A binder for this site on the plasmid stabilization protein from a Pseudonocardiales bacterium faces a mixed chemical problem. Arginines and lysines stand beside hydrophobic side chains on the target's helices, while a neighboring strand offers backbone hydrogen bonds amid charges of both signs.

Target sequence: MPEVRIERAASKDLKRIGPGPERNRIVAGLRRLAEDAPNLDIKTIAGAVPGWFRLRIGEYRICYYRARHDGPDGPTTIYAVERIVPCGAFDAAAVSLPGQR

Starting design, an 86-residue minibinder: QELTQLSDNEFEFIFNDEDGKQYIFWFSVSNKNYTVEDLIEFFEKHPVNSPDDAISAALEFLDKFDDDDDDDDDDDDFEIYIKVIR

Predicted starting complex, target first:
């Protein structure tokens, strides 16, 4: 089963969005990602280092890195969520993701 | 659901959703503006029945206790991990 990690920067992004229906939808999207739910709107991030994806929730883009880790219980998928930004901020956030050149 | 302290700044609890799936909710907080008692008291008021509830409760806590009075980004160290365990 996958693990979803909401990293420090994404946690601050969620705080900046503030309470409301949009944050509630983002949070529900994170739950669905943790469940590997079908029909999620996921694409690779063009120009980013391989392994980065964005999940579209309404006006927001959840930028996460997908890692596979072989643990004692077998392979584990980790979704490391780094940024959660409105669509207008997506290009800037994408170039700032960790591990870019 | 019962909050377990793993270290000075790491906490977890296990909960079940309405479908019977079991989750572990782990989070790490920087202890600058609040205490373990603040955390316990807050989560007693926010029953958790889903991963959505767990994330929302943690964010509401952060909104309430670690607000703009402190402009330093390091004061908002908060990490959340969610894993399905059953």
């Amino acid at each position: 089963m996958p693990e979803v990690r909401i990293e420090r920067a994404a946690s601050k992004d969620l705080k900046r969005i503030g309470p409301g229906p949009e944050r509630n939808r983002i949070v529900a999207g994170l739950r669905r990602l943790a469940e590997d739910a079908p029909n999620l709107d996921i694409k690779t991030i063009a120009g980013a280092v391989p392994g980065w994806f964005r999940l579209r929730i309404g006006e927001y883009r959840i930028c996460y890195y997908r890692a596979r880790h072989d643990g004692p219980d077998g392979p584990t998928t980790i979704y490391a969520v780094e940024r959660i930004v409105p669509c207008g901020a997506f290009d800037a956030a994408a170039v700032s993701l960790p591990g870019q050149r | 659901q019962e909050l377990t302290q793993l270290s000075d700044n790491e906490f977890e609890f296990i909960f079940n959703d309405e479908d019977g799936k079991q989750y572990i909710f782990w989070f790490s907080v920087s202890n600058k503006n609040y205490t373990v008692e603040d955390l316990i008291e807050f989560f007693e008021k926010h029953p958790v029945n889903s991963p959505d509830d767990a994330i929302s409760a943690a964010l509401e806590f952060l909104d309430k206790f670690d607000d703009d009075d402190d402009d330093d980004d390091d004061d908002d160290d908060f990490e959340i991990y969610i894993k399905v365990i059953r």

The binder lays its second helix against the target's helices, pairs its fourth strand with the target's Val4 and Ile6, and reaches Arg8, Lys12 and Lys15 with an acidic loop. All structures and binding effects here are computed, and only experiment could confirm them. Each variant is compared with its parent, the best design so far.

The first edit puts proline in place of the binder's Asp52, a helix residue that rests against the target's Val27 and forms a salt bridge with Arg31. The variant ranks worse, and no reliable binding mode is predicted. Proline cannot pair with arginine and also constrains the backbone; either could be responsible.

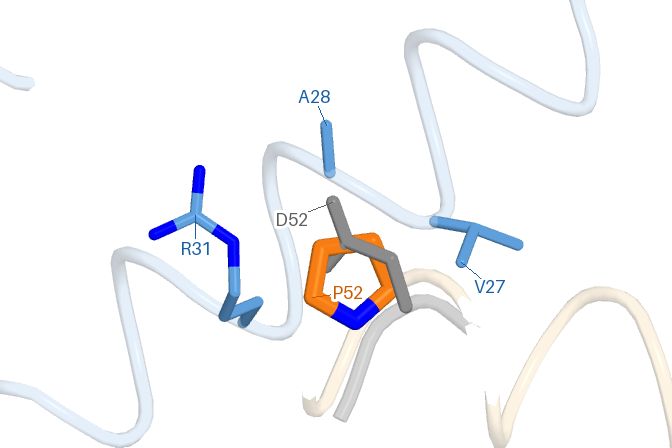
Proline (orange) in place of Asp52 (gray), overlaid on the parent's pose near target Val27, Ala28 and Arg31 (blue). The close-ups each come from a single predicted structure, whose polar contacts are dashed; the description keeps to bonds found in a majority of the models.

In the acidic loop, asparagine in place of Asp74 alters a residue that pairs with the target's Arg8. The ranking holds level. Asparagine only brushes Arg8 and Lys12, but the binder's Asp77 also pairs with Arg8 in the parent and may make up for the loss.

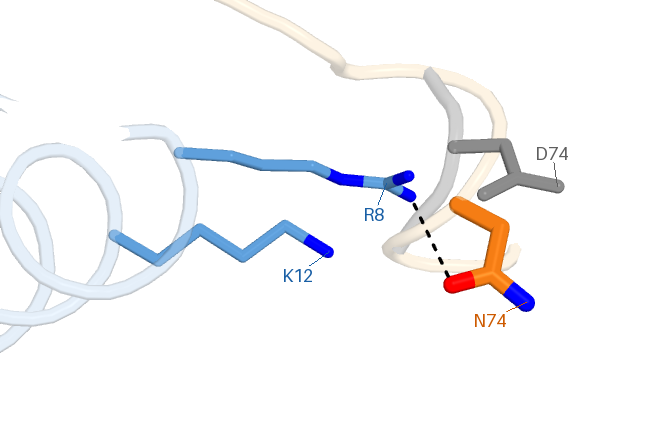
Asparagine in place of Asp74, near target Arg8 and Lys12.

The binder's Ile55 packs from the helix against the target's Ile6 and Val27. With aspartate in its place, the design ranks worse. Its position on the target becomes uncertain, probably because a carboxylate gives up water here and finds hydrocarbon in return.

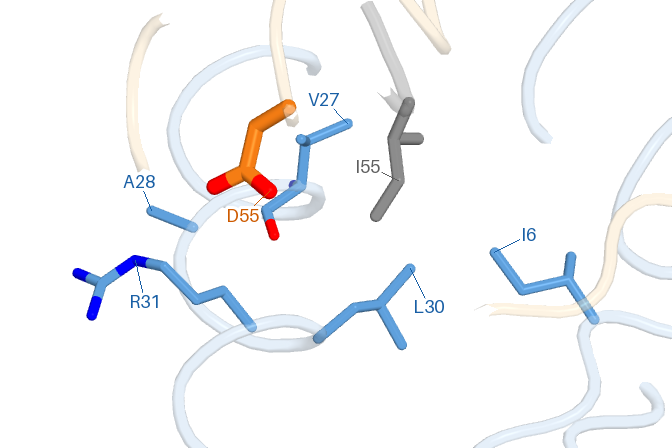
Aspartate in place of Ile55, overlaid on the parent's pose near target Ile6, Val27 and Leu30.

Two edits come together: arginine in place of Lys21, which grazes the target's Glu35, and glutamate in place of Asp52, the partner of target Arg31. This variant ranks about the same. Arginine still only grazes Glu35, while glutamate keeps the salt bridge and packs on Val27, Ala28 and Arg31. Both edits conserve charge, which may explain the tolerance.

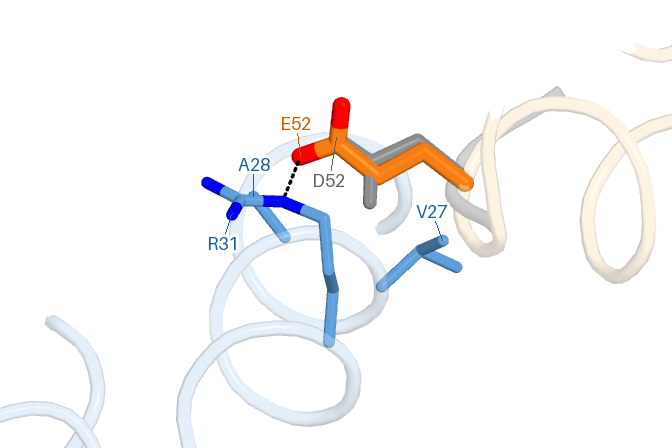
Glutamate in place of Asp52, near target Val27, Ala28 and Arg31.

Further along the binder's helix, tyrosine goes in place of Leu59, which lies against the target's Leu14 and Arg23. The result ranks worse, with no dependable model of the complex. A rigid ring tipped with a hydroxyl may fit poorly where leucine sits.

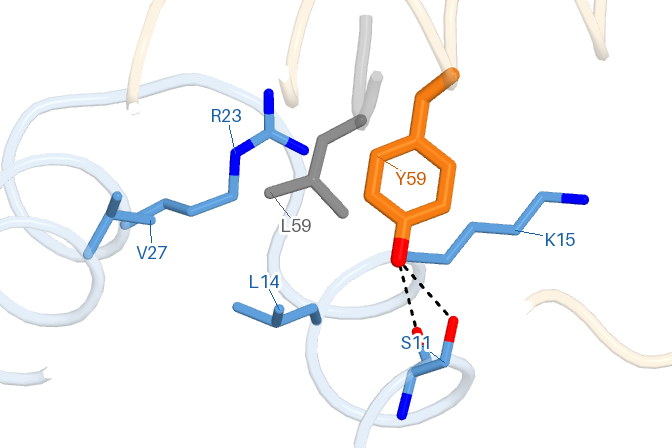
Tyrosine in place of Leu59, near target Leu14, Lys15 and Arg23.

Glutamate in place of Lys83 reverses a charge on the binder's fourth strand, where lysine makes only glancing contact with the target's Pro2. It ranks worse and cannot be placed with confidence. That faint contact explains little, though repulsion from the target's nearby Glu3 is plausible.

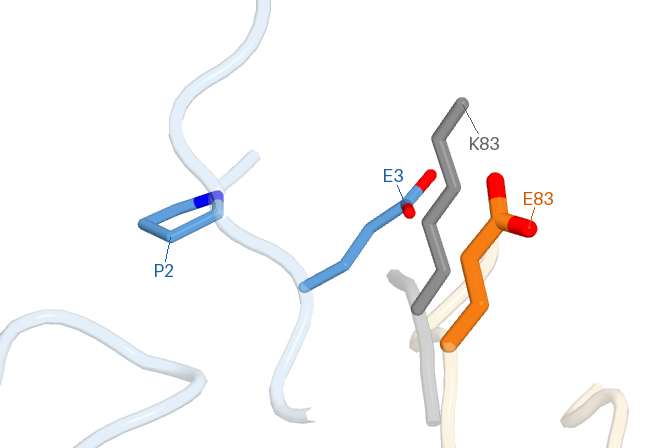
Glutamate in place of Lys83, near target Pro2 and Glu3.

Another variant has arginine in place of Leu59, the contact for target Leu14 and Arg23. This ranks worse, and its binding mode is unresolved. A positive charge near Arg23 would be unwelcome, but taken with tyrosine, the result suggests a need for a compact hydrophobic side chain.

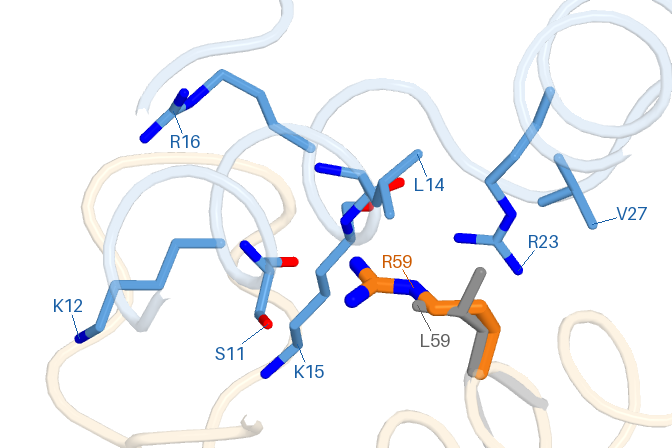
Arginine in place of Leu59, overlaid on the parent's pose near target Leu14, Lys15 and Arg23.

On the binder's third strand, glutamate goes in place of Lys21, at the fringe of the target's Glu35. The variant ranks worse, without a trustworthy pose. Since arginine is tolerated here, charge is the likely cause: the edit brings another acid toward Glu35, which already has the binder's Asp17 close by.

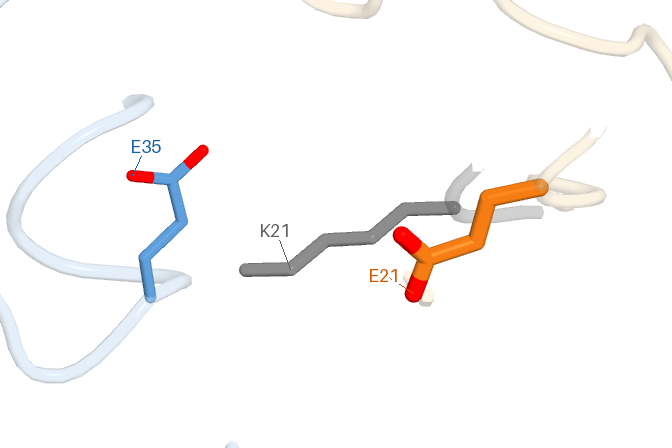
Glutamate in place of Lys21, near target Glu35.

Serine in place of Asp74 shortens the loop residue that pairs with target Arg8. The ranking is essentially unchanged. Serine scarcely reaches Arg8, so two neutral replacements now suggest that this salt bridge is dispensable. The starting design remains the parent.

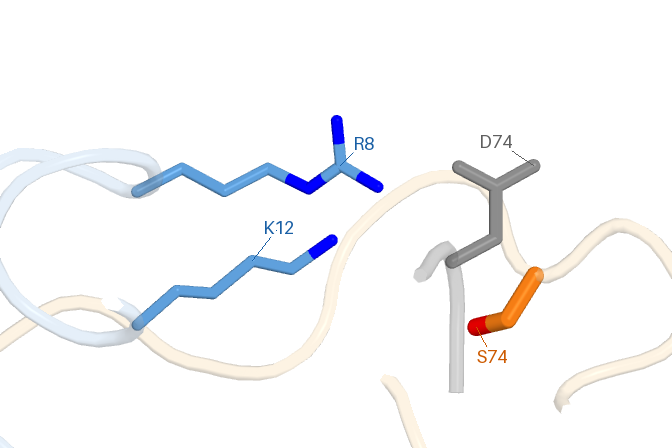
Serine in place of Asp74, near target Arg8 and Lys12.

The next variant combines asparagine in place of Ser56, which just reaches the target's Val27, with leucine in place of Val84, which packs on the target's Met1. It ranks better and becomes the parent. Asparagine lightly touches Asn24 and Val27, and leucine stays on Met1. The larger side chains may fill the interface more fully, but neither edit can be credited alone.

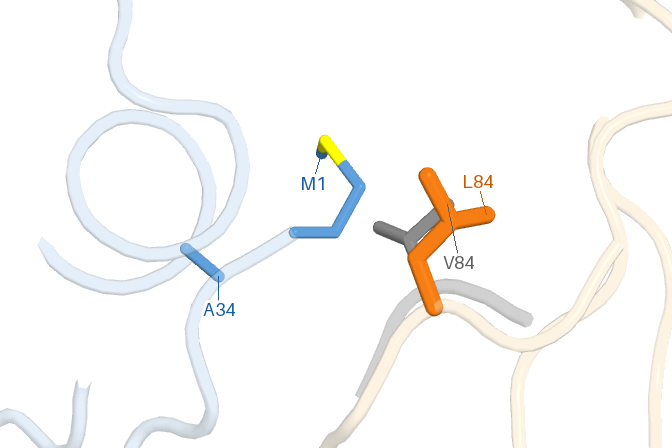
Leucine in place of Val84, near target Met1 and Ala34.

Glutamine in place of the new Asn56 lengthens the side chain that skims target Asn24 and Val27. This ranks level with the parent, which is retained. Glutamine makes a hydrogen bond to Asn24 and packs on Val27, but ordering a more flexible side chain may cost what those contacts earn.

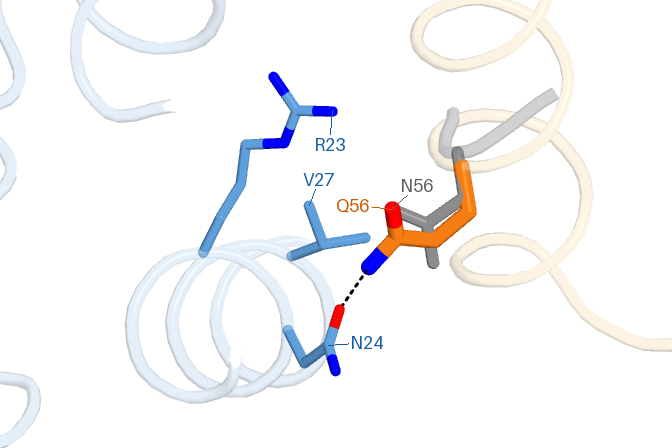
Glutamine in place of Asn56, near target Asn24 and Val27.

Leucine in place of Lys32, a loop residue with no lasting target contact, is paired with isoleucine in place of Asp52, which bridges to target Arg31. The pair ranks worse and yields no convincing complex. Losing the acid would fit the proline and glutamate results at position 52, although the loop edit may contribute.

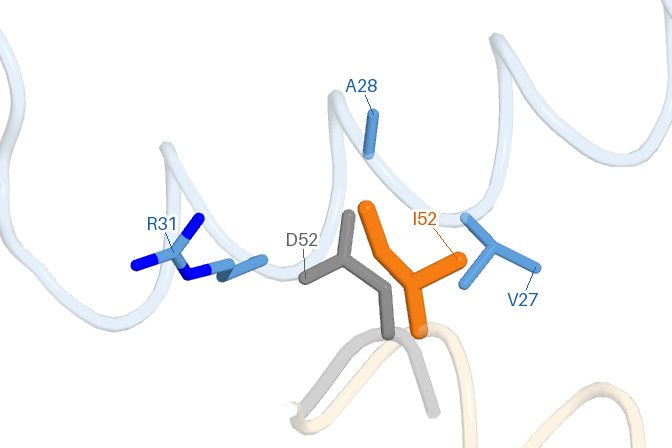
Isoleucine in place of Asp52, near target Val27, Ala28 and Arg31.

The binder's Ile80 both packs on the target's Ile6 and hydrogen-bonds to it, backbone to backbone. Methionine in place of Ile80 ranks better and is carried forward. Both contacts persist, and the binder's Glu79 and Tyr81 gain packing on target Glu7 and Glu3, respectively. An unbranched, flexible side chain may let the strands settle closer together.

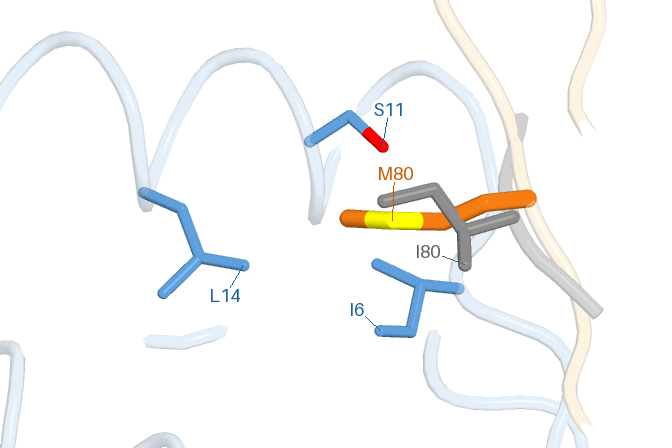
Methionine in place of Ile80, near target Ile6, Ser11 and Leu14.

Two helix edits follow: leucine in place of Ile55, which contacts target Ile6 and Val27, and phenylalanine in place of Asp63, which pairs with target Arg23. Together they rank worse. Leucine keeps Val27 but loses Ile6, and phenylalanine lies on Lys15, with the salt bridge gone. Either loss could outweigh the contacts gained elsewhere, including a hydrogen bond from the binder's Tyr23 to target Glu35.

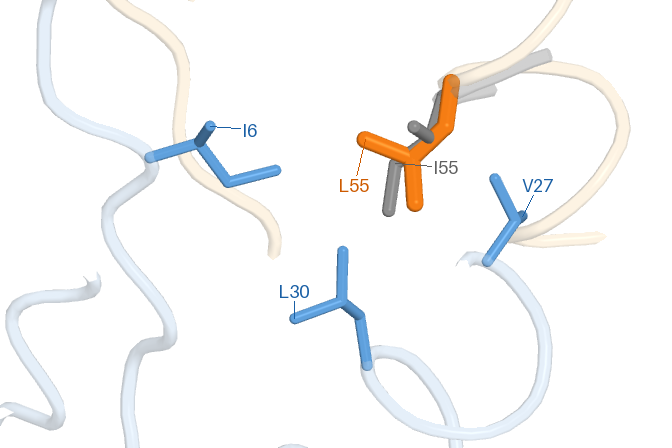
Leucine in place of Ile55, near target Ile6, Val27 and Leu30.

Arginine in place of Tyr81 changes a strand residue lying across the target's Glu3 and Arg5. The variant ranks better and takes over as parent. Arginine packs on both, despite sharing Arg5's charge, while the binder's Tyr23 regains its hydrogen bond to Glu35 and Asp52 its packing on Val27. Attraction to Glu3 may offset the repulsion, though no salt bridge is seen.

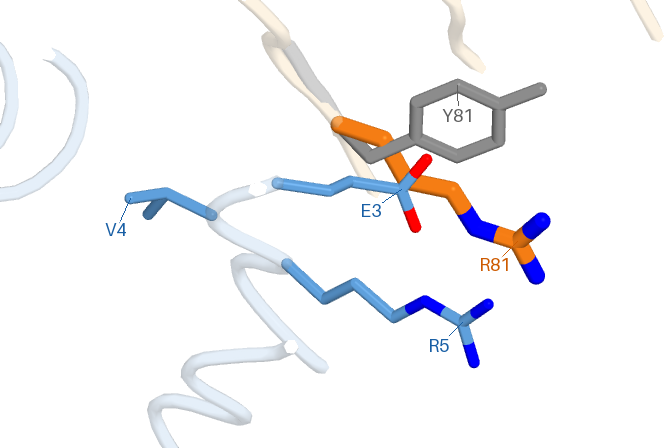
Arginine in place of Tyr81, near target Glu3 and Arg5.

With tryptophan in place of Ile55, a large ring takes the position against target Ile6 and Val27. The design ranks far worse. Tryptophan reaches Val4, Val27, Leu30 and Arg31 but loses Ile6, and the binder's Tyr23 and Arg81 lose their contacts with Glu35 and Glu3. The ring probably shifts the interface; with aspartate and leucine, it suggests that both hydrophobicity and shape matter here.

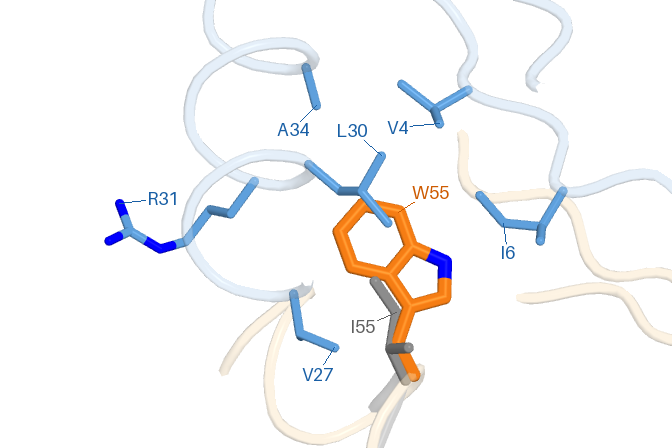
Tryptophan in place of Ile55, near target Val4, Ile6, Val27, Leu30 and Arg31.

Arginine in place of Tyr23, which hydrogen-bonds to target Glu35, accompanies methionine in place of Lys83, which now packs on target Glu3. This combination ranks far worse. Arginine hardly meets Glu35, methionine stays on Glu3, and the binder's Ile55 loses Ile6, although Arg81 gains a salt bridge with Glu3. The lost hydrogen bond, charge or packing could each contribute.

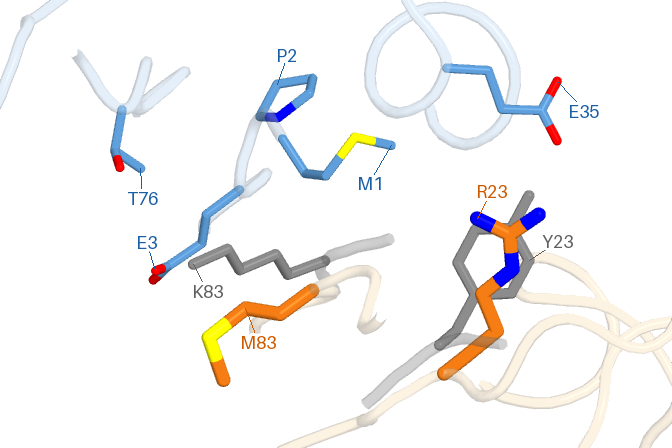
Methionine in place of Lys83 and arginine in place of Tyr23, with target Glu3 and Glu35.

Proline in place of Glu79 alters a strand residue that packs on the target's Glu7 and Arg8, close to Glu7's like charge. It ranks worse. Proline makes only faint contact with Ile6, Arg8 and Ser11, so lost packing and a constrained backbone probably outweigh any relief of repulsion.

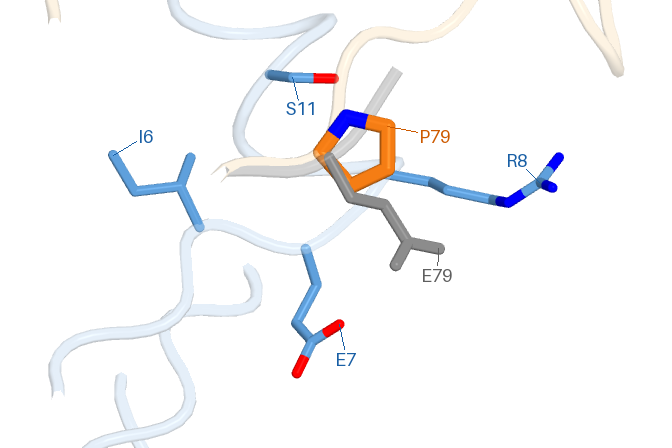
Proline in place of Glu79, near target Ile6, Glu7, Arg8 and Ser11.

The best design overall therefore carries Asn56, Met80, Arg81 and Leu84. It ranks far better than the start, and its interface is predicted with confidence.

Final sequence: QELTQLSDNEFEFIFNDEDGKQYIFWFSVSNKNYTVEDLIEFFEKHPVNSPDDAINAALEFLDKFDDDDDDDDDDDDFEMRIKLIR

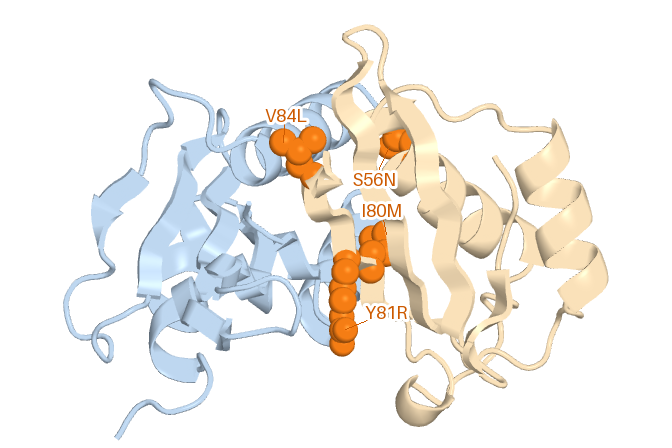
The final complex, with the target pale blue, the binder pale orange and the changed side chains as orange spheres.

The predictions favor a binder that pairs a strand with the target's Val4 and Ile6, presenting methionine at position 80, arginine at 81 and, with less certainty, leucine at 84. On the binder's helix they favor isoleucine at 55 against target Ile6 and Val27, leucine at 59 against Leu14 and Arg23, and an acid at 52 for Arg31. Lysines at 21 and 83 suit the target's Glu35 and Glu3, and Tyr23 and Asp63 seem worth keeping, though neither is tested alone. Position 56 accepts either amide, and 74 needs no charge. The predictions disfavor acids at 21, 55 and 83, bulky replacements at 55 and 59, and proline at 52 or 79.